# Mutating a nanobody against ClpS

The target is the ATP-dependent Clp protease adapter protein ClpS from a Nitrospirota bacterium.

Target sequence: MAAITLPDTSFETVGGFREDLAPLYNVVFHNDDATTMEFVVFILVSLYQHEIDSAVRLMYEVHSTGAAVVATLPLEVAELKKDQTHAAARSKRYPLTCTIEPA

Starting nanobody: QVQLQESGGGLVQAGGSLRLSCAASGSISDSFFMGWYRQAPGKEREFVAAIFRGGIPLYADSVKGRFTISRDNAKNTVYLQMNSLKPEDTAVYYCAVVLIKDGLRIYWGQGTQVTVSS

Modelled complex:
């Protein structure tokens, strides 16, 4: 009976089975001169489920520095949030823009 | 530079009502929002309600339909009408004002106790 080689226990042979490897993307809000601060906070609370304190601080970061990461999500969810954000803003005729980039 | 004076707290039976007031003094003409937070013993402070300068209200889910926030622009005063009170609403209620003039500034009142007995 030939000896059976034990399976390699290293993680390099198990690639592709790690659920924690799903890539994440940042949703980034960009400052503009027409979207109201109140609307930005409203979107951050209602669409992104931020607590009010977090939403106010993120809104201020967008205002003061030009941009802020407001969520980090799997690509498909990030694209859905981007589309929802733009649809909500355009329904009020606001130019609020968000983009997606790898985290 | 902004001073906040809360009033209207007290002891009330479950199902009852209270109206909280917060009068602001100082330079708050540019306030972003005025609102209410609460803190029960042994818990973190939580958001209750806010009203933006434009009059749009926001509510925590736990108080929607029971609490109503309003503002008297002439008096720089925010009101919180609390109806259908529950023992779970027992907390110290804090008024907050957020200004965005020379950076983000948050001002707090001293708090007013609301106690709801069963």
């Amino acid at each position: 009976m030939a000896a059976i080689t034990l399976p390699d226990t290293s993680f390099e042979t198990v690639g592709g089975f790690r659920e924690d490897l799903a890539p994440l993307y940042n949703v980034v809000f960009h400052n503009d001169d027409a979207t109201t601060m109140e609307f930005v906070v409203f979107i951050l609370v209602s669409l992104y489920q931020h607590e009010i304190d977090s939403a106010v601080r993120l809104m201020y970061e967008v205002h003061s520095t030009g941009a802020a990461v407001v969520a980090t999500l799997p690509l498909e969810v990030a694209e859905l949030k981007k589309d929802q954000t733009h649809a909500a803003a355009r329904s009020k005729r606001y130019p609020l823009t968000c983009t997606i980039e790898p985290a | 530079q902004v001073q906040l004076q809360e009033s209207g707290g007290g002891l009330v039976q479950a199902g009852g009502s209270l109206r909280l007031s917060c009068a602001a003094s100082g330079s708050i003409s540019d306030s972003f929002f005025m609102g209410w937070y609460r803190q029960a013993p042994g818990k973190e402070r939580e958001f209750v309600a806010a009203i933006f300068r434009g009059g749009i209200p926001l509510y925590a889910d736990s108080v929607k339909g029971r609490f109503t926030i309003s503002r008297d622009n002439a008096k720089n005063t925010v009101y919180l009408q609390m109806n259908s009170l529950k023992p779970e609403d027992t907390a110290v209620y804090y008024c907050a004002v957020v200004l965005i003039k020379d950076g983000l500034r948050i001002y707090w009142g001293q708090g007013t106790q609301v106690t709801v007995s069963s």

All structures and effects on binding described here are computed, and none has been tested by experiment.

## Mutant 1

F52->V + I100->V + L104->D brings a predicted loss in binding relative to the starting nanobody. Originally, binder F52 in CDR2 rests on target E38 and V41, while in CDR3, I100 meets target M37 and Y60, and L104 meets target V56, R57 and Y60. The mutant cannot be placed reliably, perhaps because valines cover less surface and aspartate puts charge against nonpolar groups.

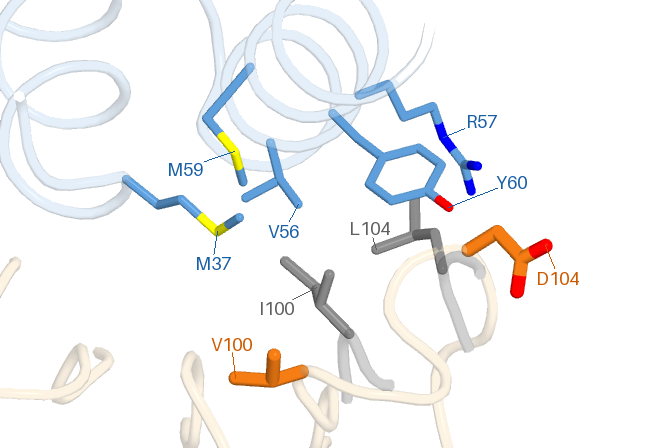
L104->D and I100->V overlaid on the earlier pose, with old side chains gray, new ones orange and target residues, including M37, V56 and Y60, blue. Here and below, any dashes link polar atoms that lie close in one sampled model; the text counts only contacts that most of the models share.

## Mutant 2

The L58->V + L104->F variant is expected to bind less strongly than the starting design. Binder L58 in CDR2 only grazes target F42 and I52, whereas L104 lies against a target helix. A bulkier ring might fit poorly in this setting, but without a dependable model the cause stays open.

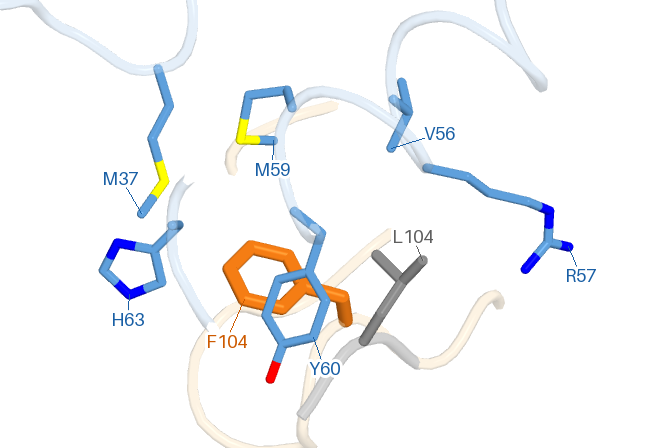
L104->F overlaid on the earlier pose beside target V56, R57 and Y60.

## Mutant 3

Against the starting design, F33->Y + I56->L ranks higher for predicted binding. In CDR1, the ring at position 33 moves from target V56 to target I52. In CDR2, I56 had no lasting contact, but leucine reaches target E38 and F42, plausibly through its different branching. Either mutation could be responsible, and both are carried forward.

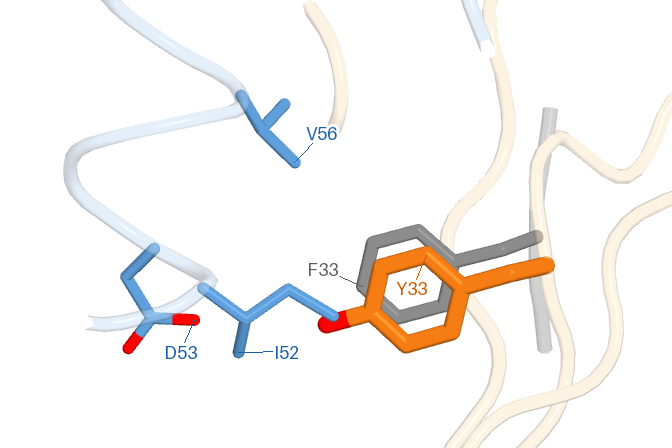
F33->Y with target I52, D53 and V56.

## Mutant 4

A50->V + L58->A is predicted to roughly preserve the affinity of the best design so far. In CDR2, valine firms up a marginal contact with target I52, while alanine keeps target V45 but gives up F42 and I52. Elsewhere, binder F47 gains target V45, binder F52 gains target F42, and binder R53 pairs with target E38, although binder L104 leaves target V56. These shifts may cancel, and neither mutation is kept.

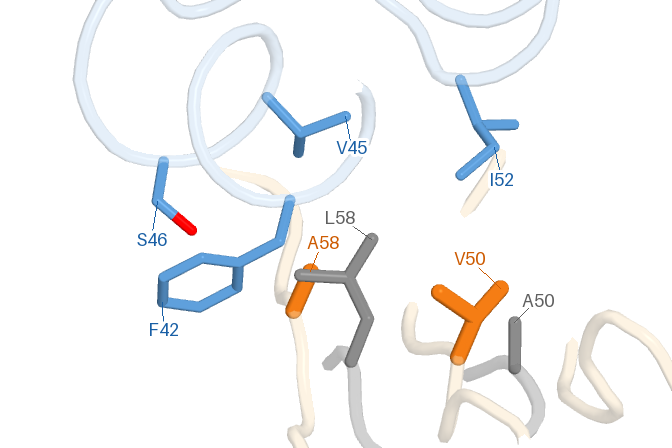
L58->A and A50->V with target F42, V45 and I52.

## Mutant 5

F52->R + R53->Q is likely to disfavor complex formation strongly. Binder F52 lay against target E38 and V41, while R53 only brushed target E38. No convincing pose emerges. Arginine could in principle pair with that glutamate, but it is probably a poor substitute for a nonpolar ring.

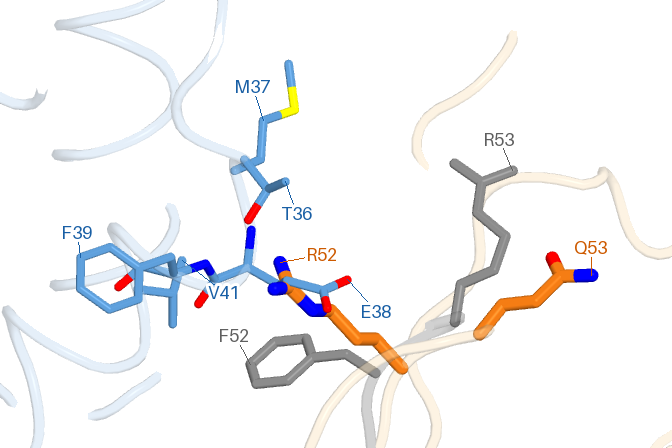
F52->R and R53->Q overlaid on the earlier pose near target E38 and V41.

## Mutant 6

For F32->I + Y33->W, the computed consequence is a large loss in binding. Binder F32 in CDR1 spanned target M37, E38, V41, V56 and M59, with its neighbor Y33 on target I52. Shrinking one side chain while enlarging the next may spoil the fit, though the new arrangement is uncertain.

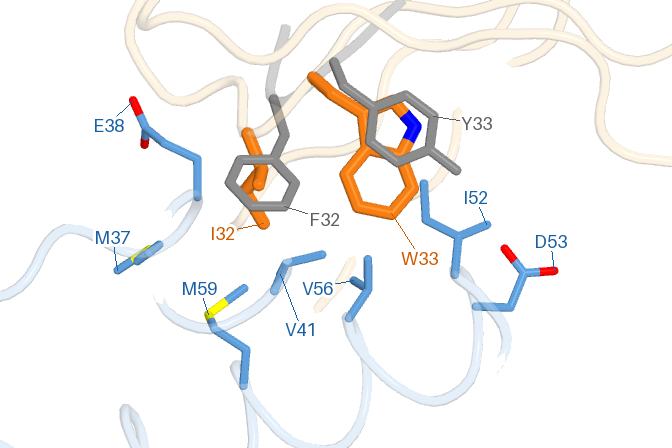
F32->I and Y33->W with target M37, V41, I52 and M59.

## Mutant 7

The F52->E + L56->I + L104->I variant is predicted to bind far less strongly than the best design so far. Glutamate replaces a ring next to target E38, inviting repulsion. The isoleucines branch closer to the backbone than the leucines that met target E38, F42, V56 and Y60. Either effect could matter, but no reliable pose separates them.

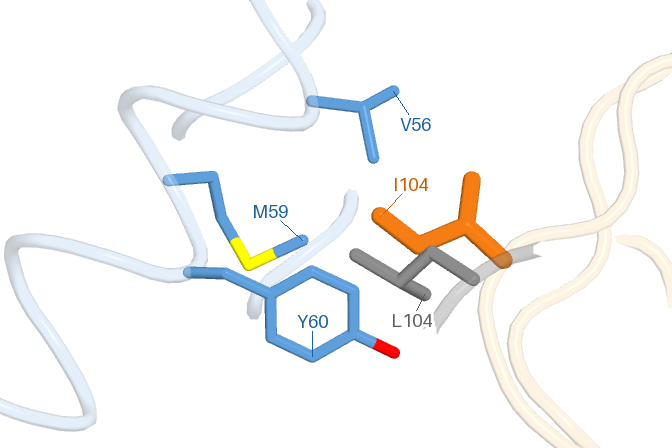
L104->I with target V56, M59 and Y60.

## Mutant 8

Benchmarked against the best design so far, F32->Y + Y33->M + L58->S ranks far lower for predicted binding. The complex is poorly defined. Plausible costs are a hydroxyl near target M37 and M59, loss of the ring on target I52, and a small polar serine facing target F42 and V45.

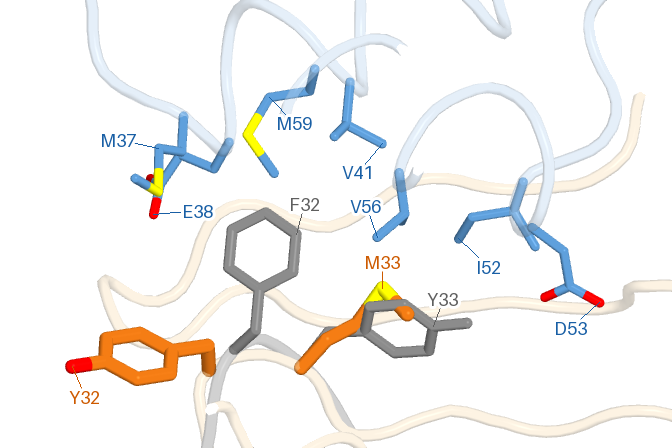
F32->Y and Y33->M overlaid on the earlier pose near target M37, I52 and M59.

## Mutant 9

F52->Y + L58->I is predicted to reduce affinity sharply. Both mutations look conservative, yet no trustworthy pose remains. The site at target E38 and V41 may lack room for a hydroxyl, or isoleucine may fit target F42, V45 and I52 less well than leucine.

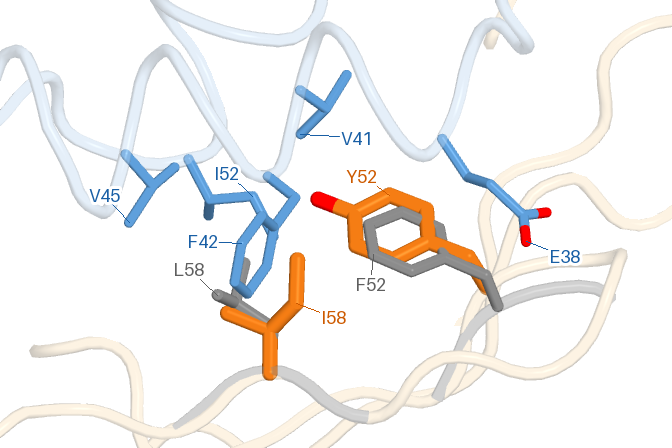
F52->Y and L58->I overlaid on the earlier pose near target E38, V41 and F42.

## Mutant 10

F32->Y + L104->Q is expected to weigh heavily against complex formation. Both add polar groups to nonpolar contacts, the first around target M37, V41 and M59, the second at target V56 and Y60. The new contacts are unknown, but burying such groups without hydrogen-bond partners would be costly.

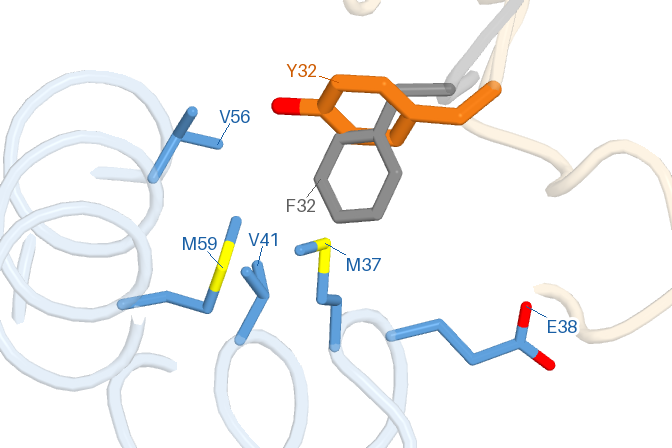
F32->Y overlaid on the earlier pose near target M37, V41 and M59.

## Mutant 11

Y33->Q + A50->V + G54->D gives a large predicted loss in binding, with no settled pose. Glutamine removes the ring from target I52, and aspartate puts a negative charge where CDR2 skimmed target E38. These seem likelier causes than A50->V, which appeared in the roughly neutral mutant 4.

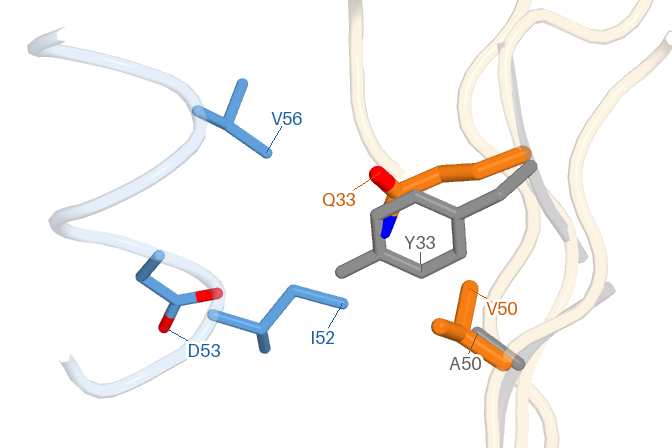
Y33->Q and A50->V overlaid on the earlier pose near target I52, D53 and V56.

## Mutant 12

The R53->D + I106->R variant is predicted to bind more strongly than the best design so far. Binder I106 in CDR3 had no stable contact, but arginine forms a salt bridge with target D53. Binder position 53 gives up only a glancing touch on target E38. The new charge pair is the plausible explanation, although it is not tested alone. Both mutations are carried forward.

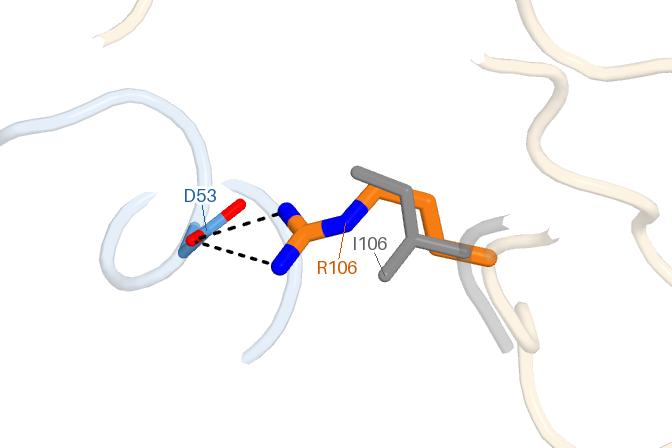
I106->R with target D53.

## Mutant 13

Set against the best design so far, Y33->I + L56->Y ranks far lower for computed binding. Binder Y33 sat on target I52, and binder L56 on target F42. The mutant has no credible placement, suggesting that these contacts depend on shape as well as hydrophobicity.

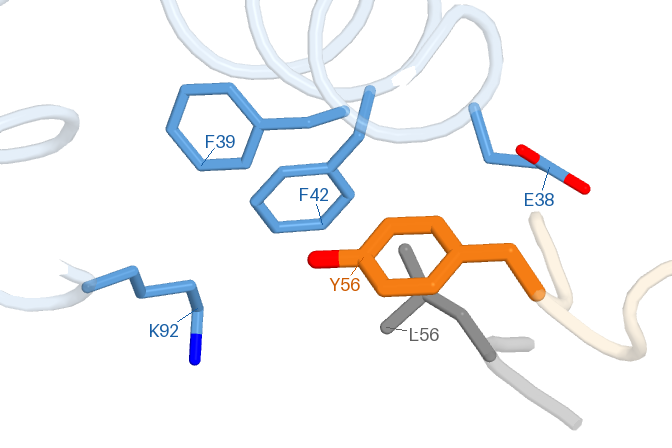
L56->Y with target E38, F39 and F42.

## Mutant 14

F32->N + A50->Y + L58->M is predicted to lower affinity greatly. Asparagine loses the phenylalanine's contacts with target M37, E38, V41 and M59, although binder Y50 and M58 both reach target I52. Binder Y33 shifts from target I52 to V56, binder L56 leaves target F42, and binder D53 approaches the like-charged target E38. Lost packing and repulsion seem to outweigh the added contacts.

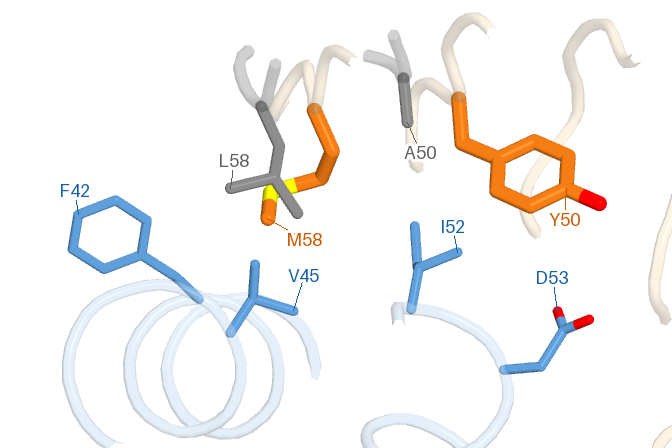
L58->M and A50->Y with target F42, V45 and I52.

## Mutant 15

For F32->L + F52->N + L58->I, the models strongly disfavor complex formation. The nanobody loses both rings that covered target E38 and V41, and changes shape against target F42 and V45. The pose is unresolved, but the small, polar asparagine is a reasonable suspect.

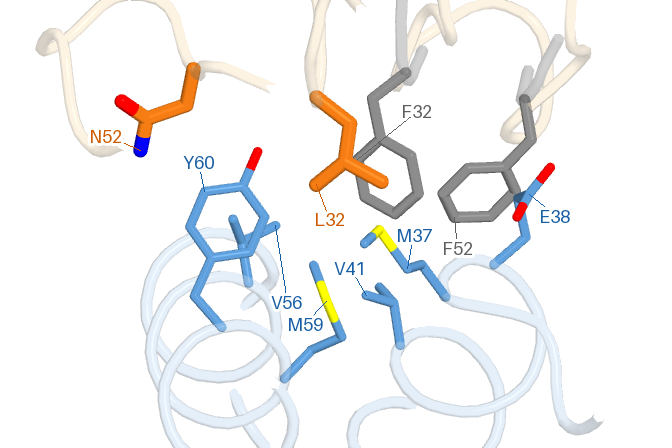
F32->L and F52->N with target M37, E38, V41 and M59.

## Mutant 16

L58->V + G103->A + L104->F makes little difference to predicted binding. Valine keeps target F42 and V45, position 103 stays out of steady contact, and phenylalanine adds target M59 to V56 and Y60. The same mutations at 58 and 104 fared worse in mutant 2, so their effect appears to depend on the surrounding sequence. None is kept.

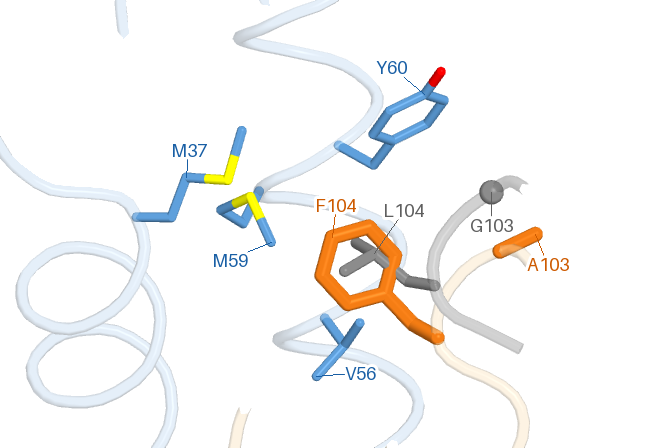
L104->F and G103->A with target V56, M59 and Y60.

## Mutant 17

The F32->L + P57->I + L99->K variant is expected to bind far more strongly than the best design so far. Leucine keeps target M59 and gains V56, releasing M37, E38 and V41. Neither binder I57 in CDR2 nor K99 in CDR3 makes a lasting contact.

Elsewhere, binder Y37 settles against target D53, binder F52 reaches target I52, and binder L56 gains a backbone hydrogen bond to target E38, while binder L58 leaves target F42 and V45. Removing proline may let CDR2 adjust, but the contacts do not reveal which mutation drives the gain. All three are carried forward.

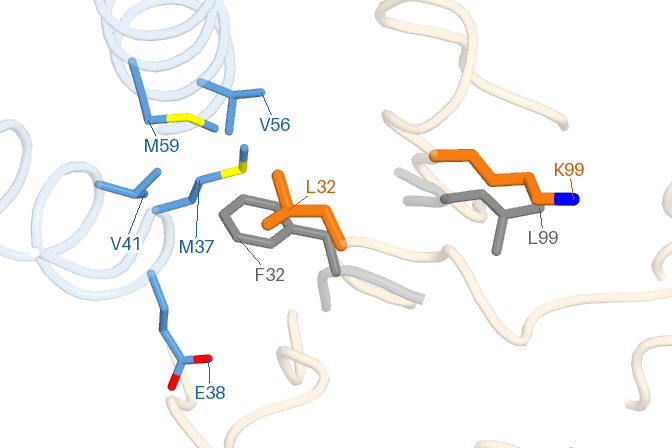
F32->L and L99->K with target M37, V41, V56 and M59.

## Mutant 18

Compared with the best design so far, Y33->G + F52->I + L104->H ranks far lower for predicted binding. The rings covering target E38, V41 and I52 disappear, and a more polar histidine replaces the leucine on target V56, R57 and Y60. Poorer packing probably explains why no reliable complex is found.

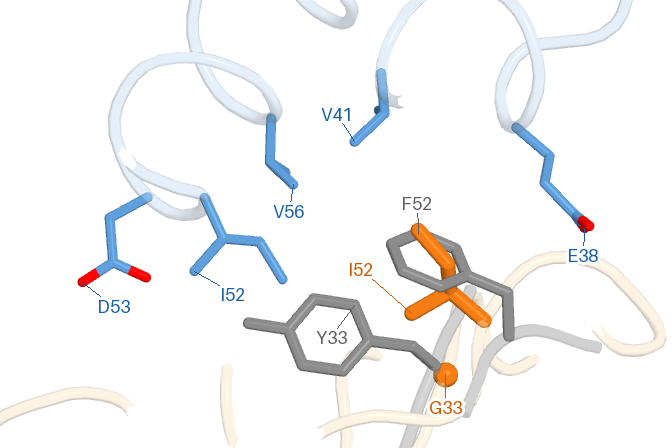
F52->I and Y33->G overlaid on the earlier pose near target E38, V41 and I52.

## What this target wants from a binder

The best design overall is mutant 17, which carries F32->L + F33->Y + R53->D + I56->L + P57->I + L99->K + I106->R. Its interface is modeled with confidence, and its predicted binding is far better than that of the starting nanobody.

Final sequence: QVQLQESGGGLVQAGGSLRLSCAASGSISDSLYMGWYRQAPGKEREFVAAIFDGGLILYADSVKGRFTISRDNAKNTVYLQMNSLKPEDTAVYYCAVVKIKDGLRRYWGQGTQVTVSS

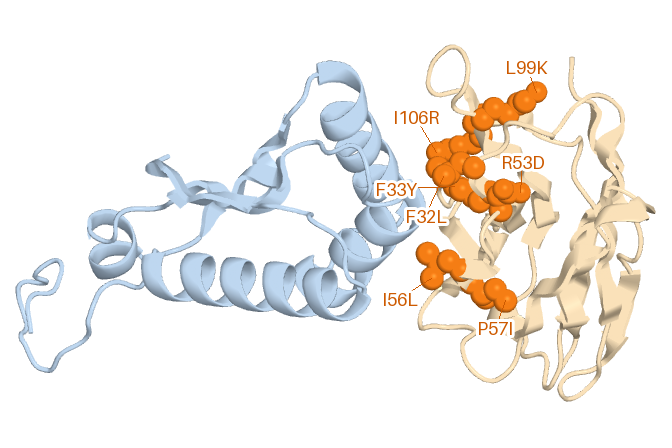
The final complex, with the target pale blue, the binder pale orange and side chains that differ from the start as orange spheres.

The predictions favor nonpolar coverage of the target's helices. Binder Y33, F52, L58 and framework F47 gather around target I52, with F52 also covering target E38 and V41. Binder L32 lies on target V56 and M59, L56 on target E38 and F42, I100 on target M37, and L104 on target V56, R57 and Y60.

They also favor partners for the target's acidic residues. Target D53 takes a salt bridge from binder R106 and a hydrogen bond from framework Y37, while target E38 has backbone hydrogen bonds with binder G54 and L56.

The safest predicted choices in the binder are phenylalanine at 52, tyrosine at 33, leucine at 56, and leucine or, depending on context, phenylalanine at 32 and 104. Position 58 can be more forgiving. The models discourage replacing F52, putting polar groups at 32 or 104, and bringing negative charge close to target E38. Because every mutant combines mutations, these preferences for single positions remain inferences.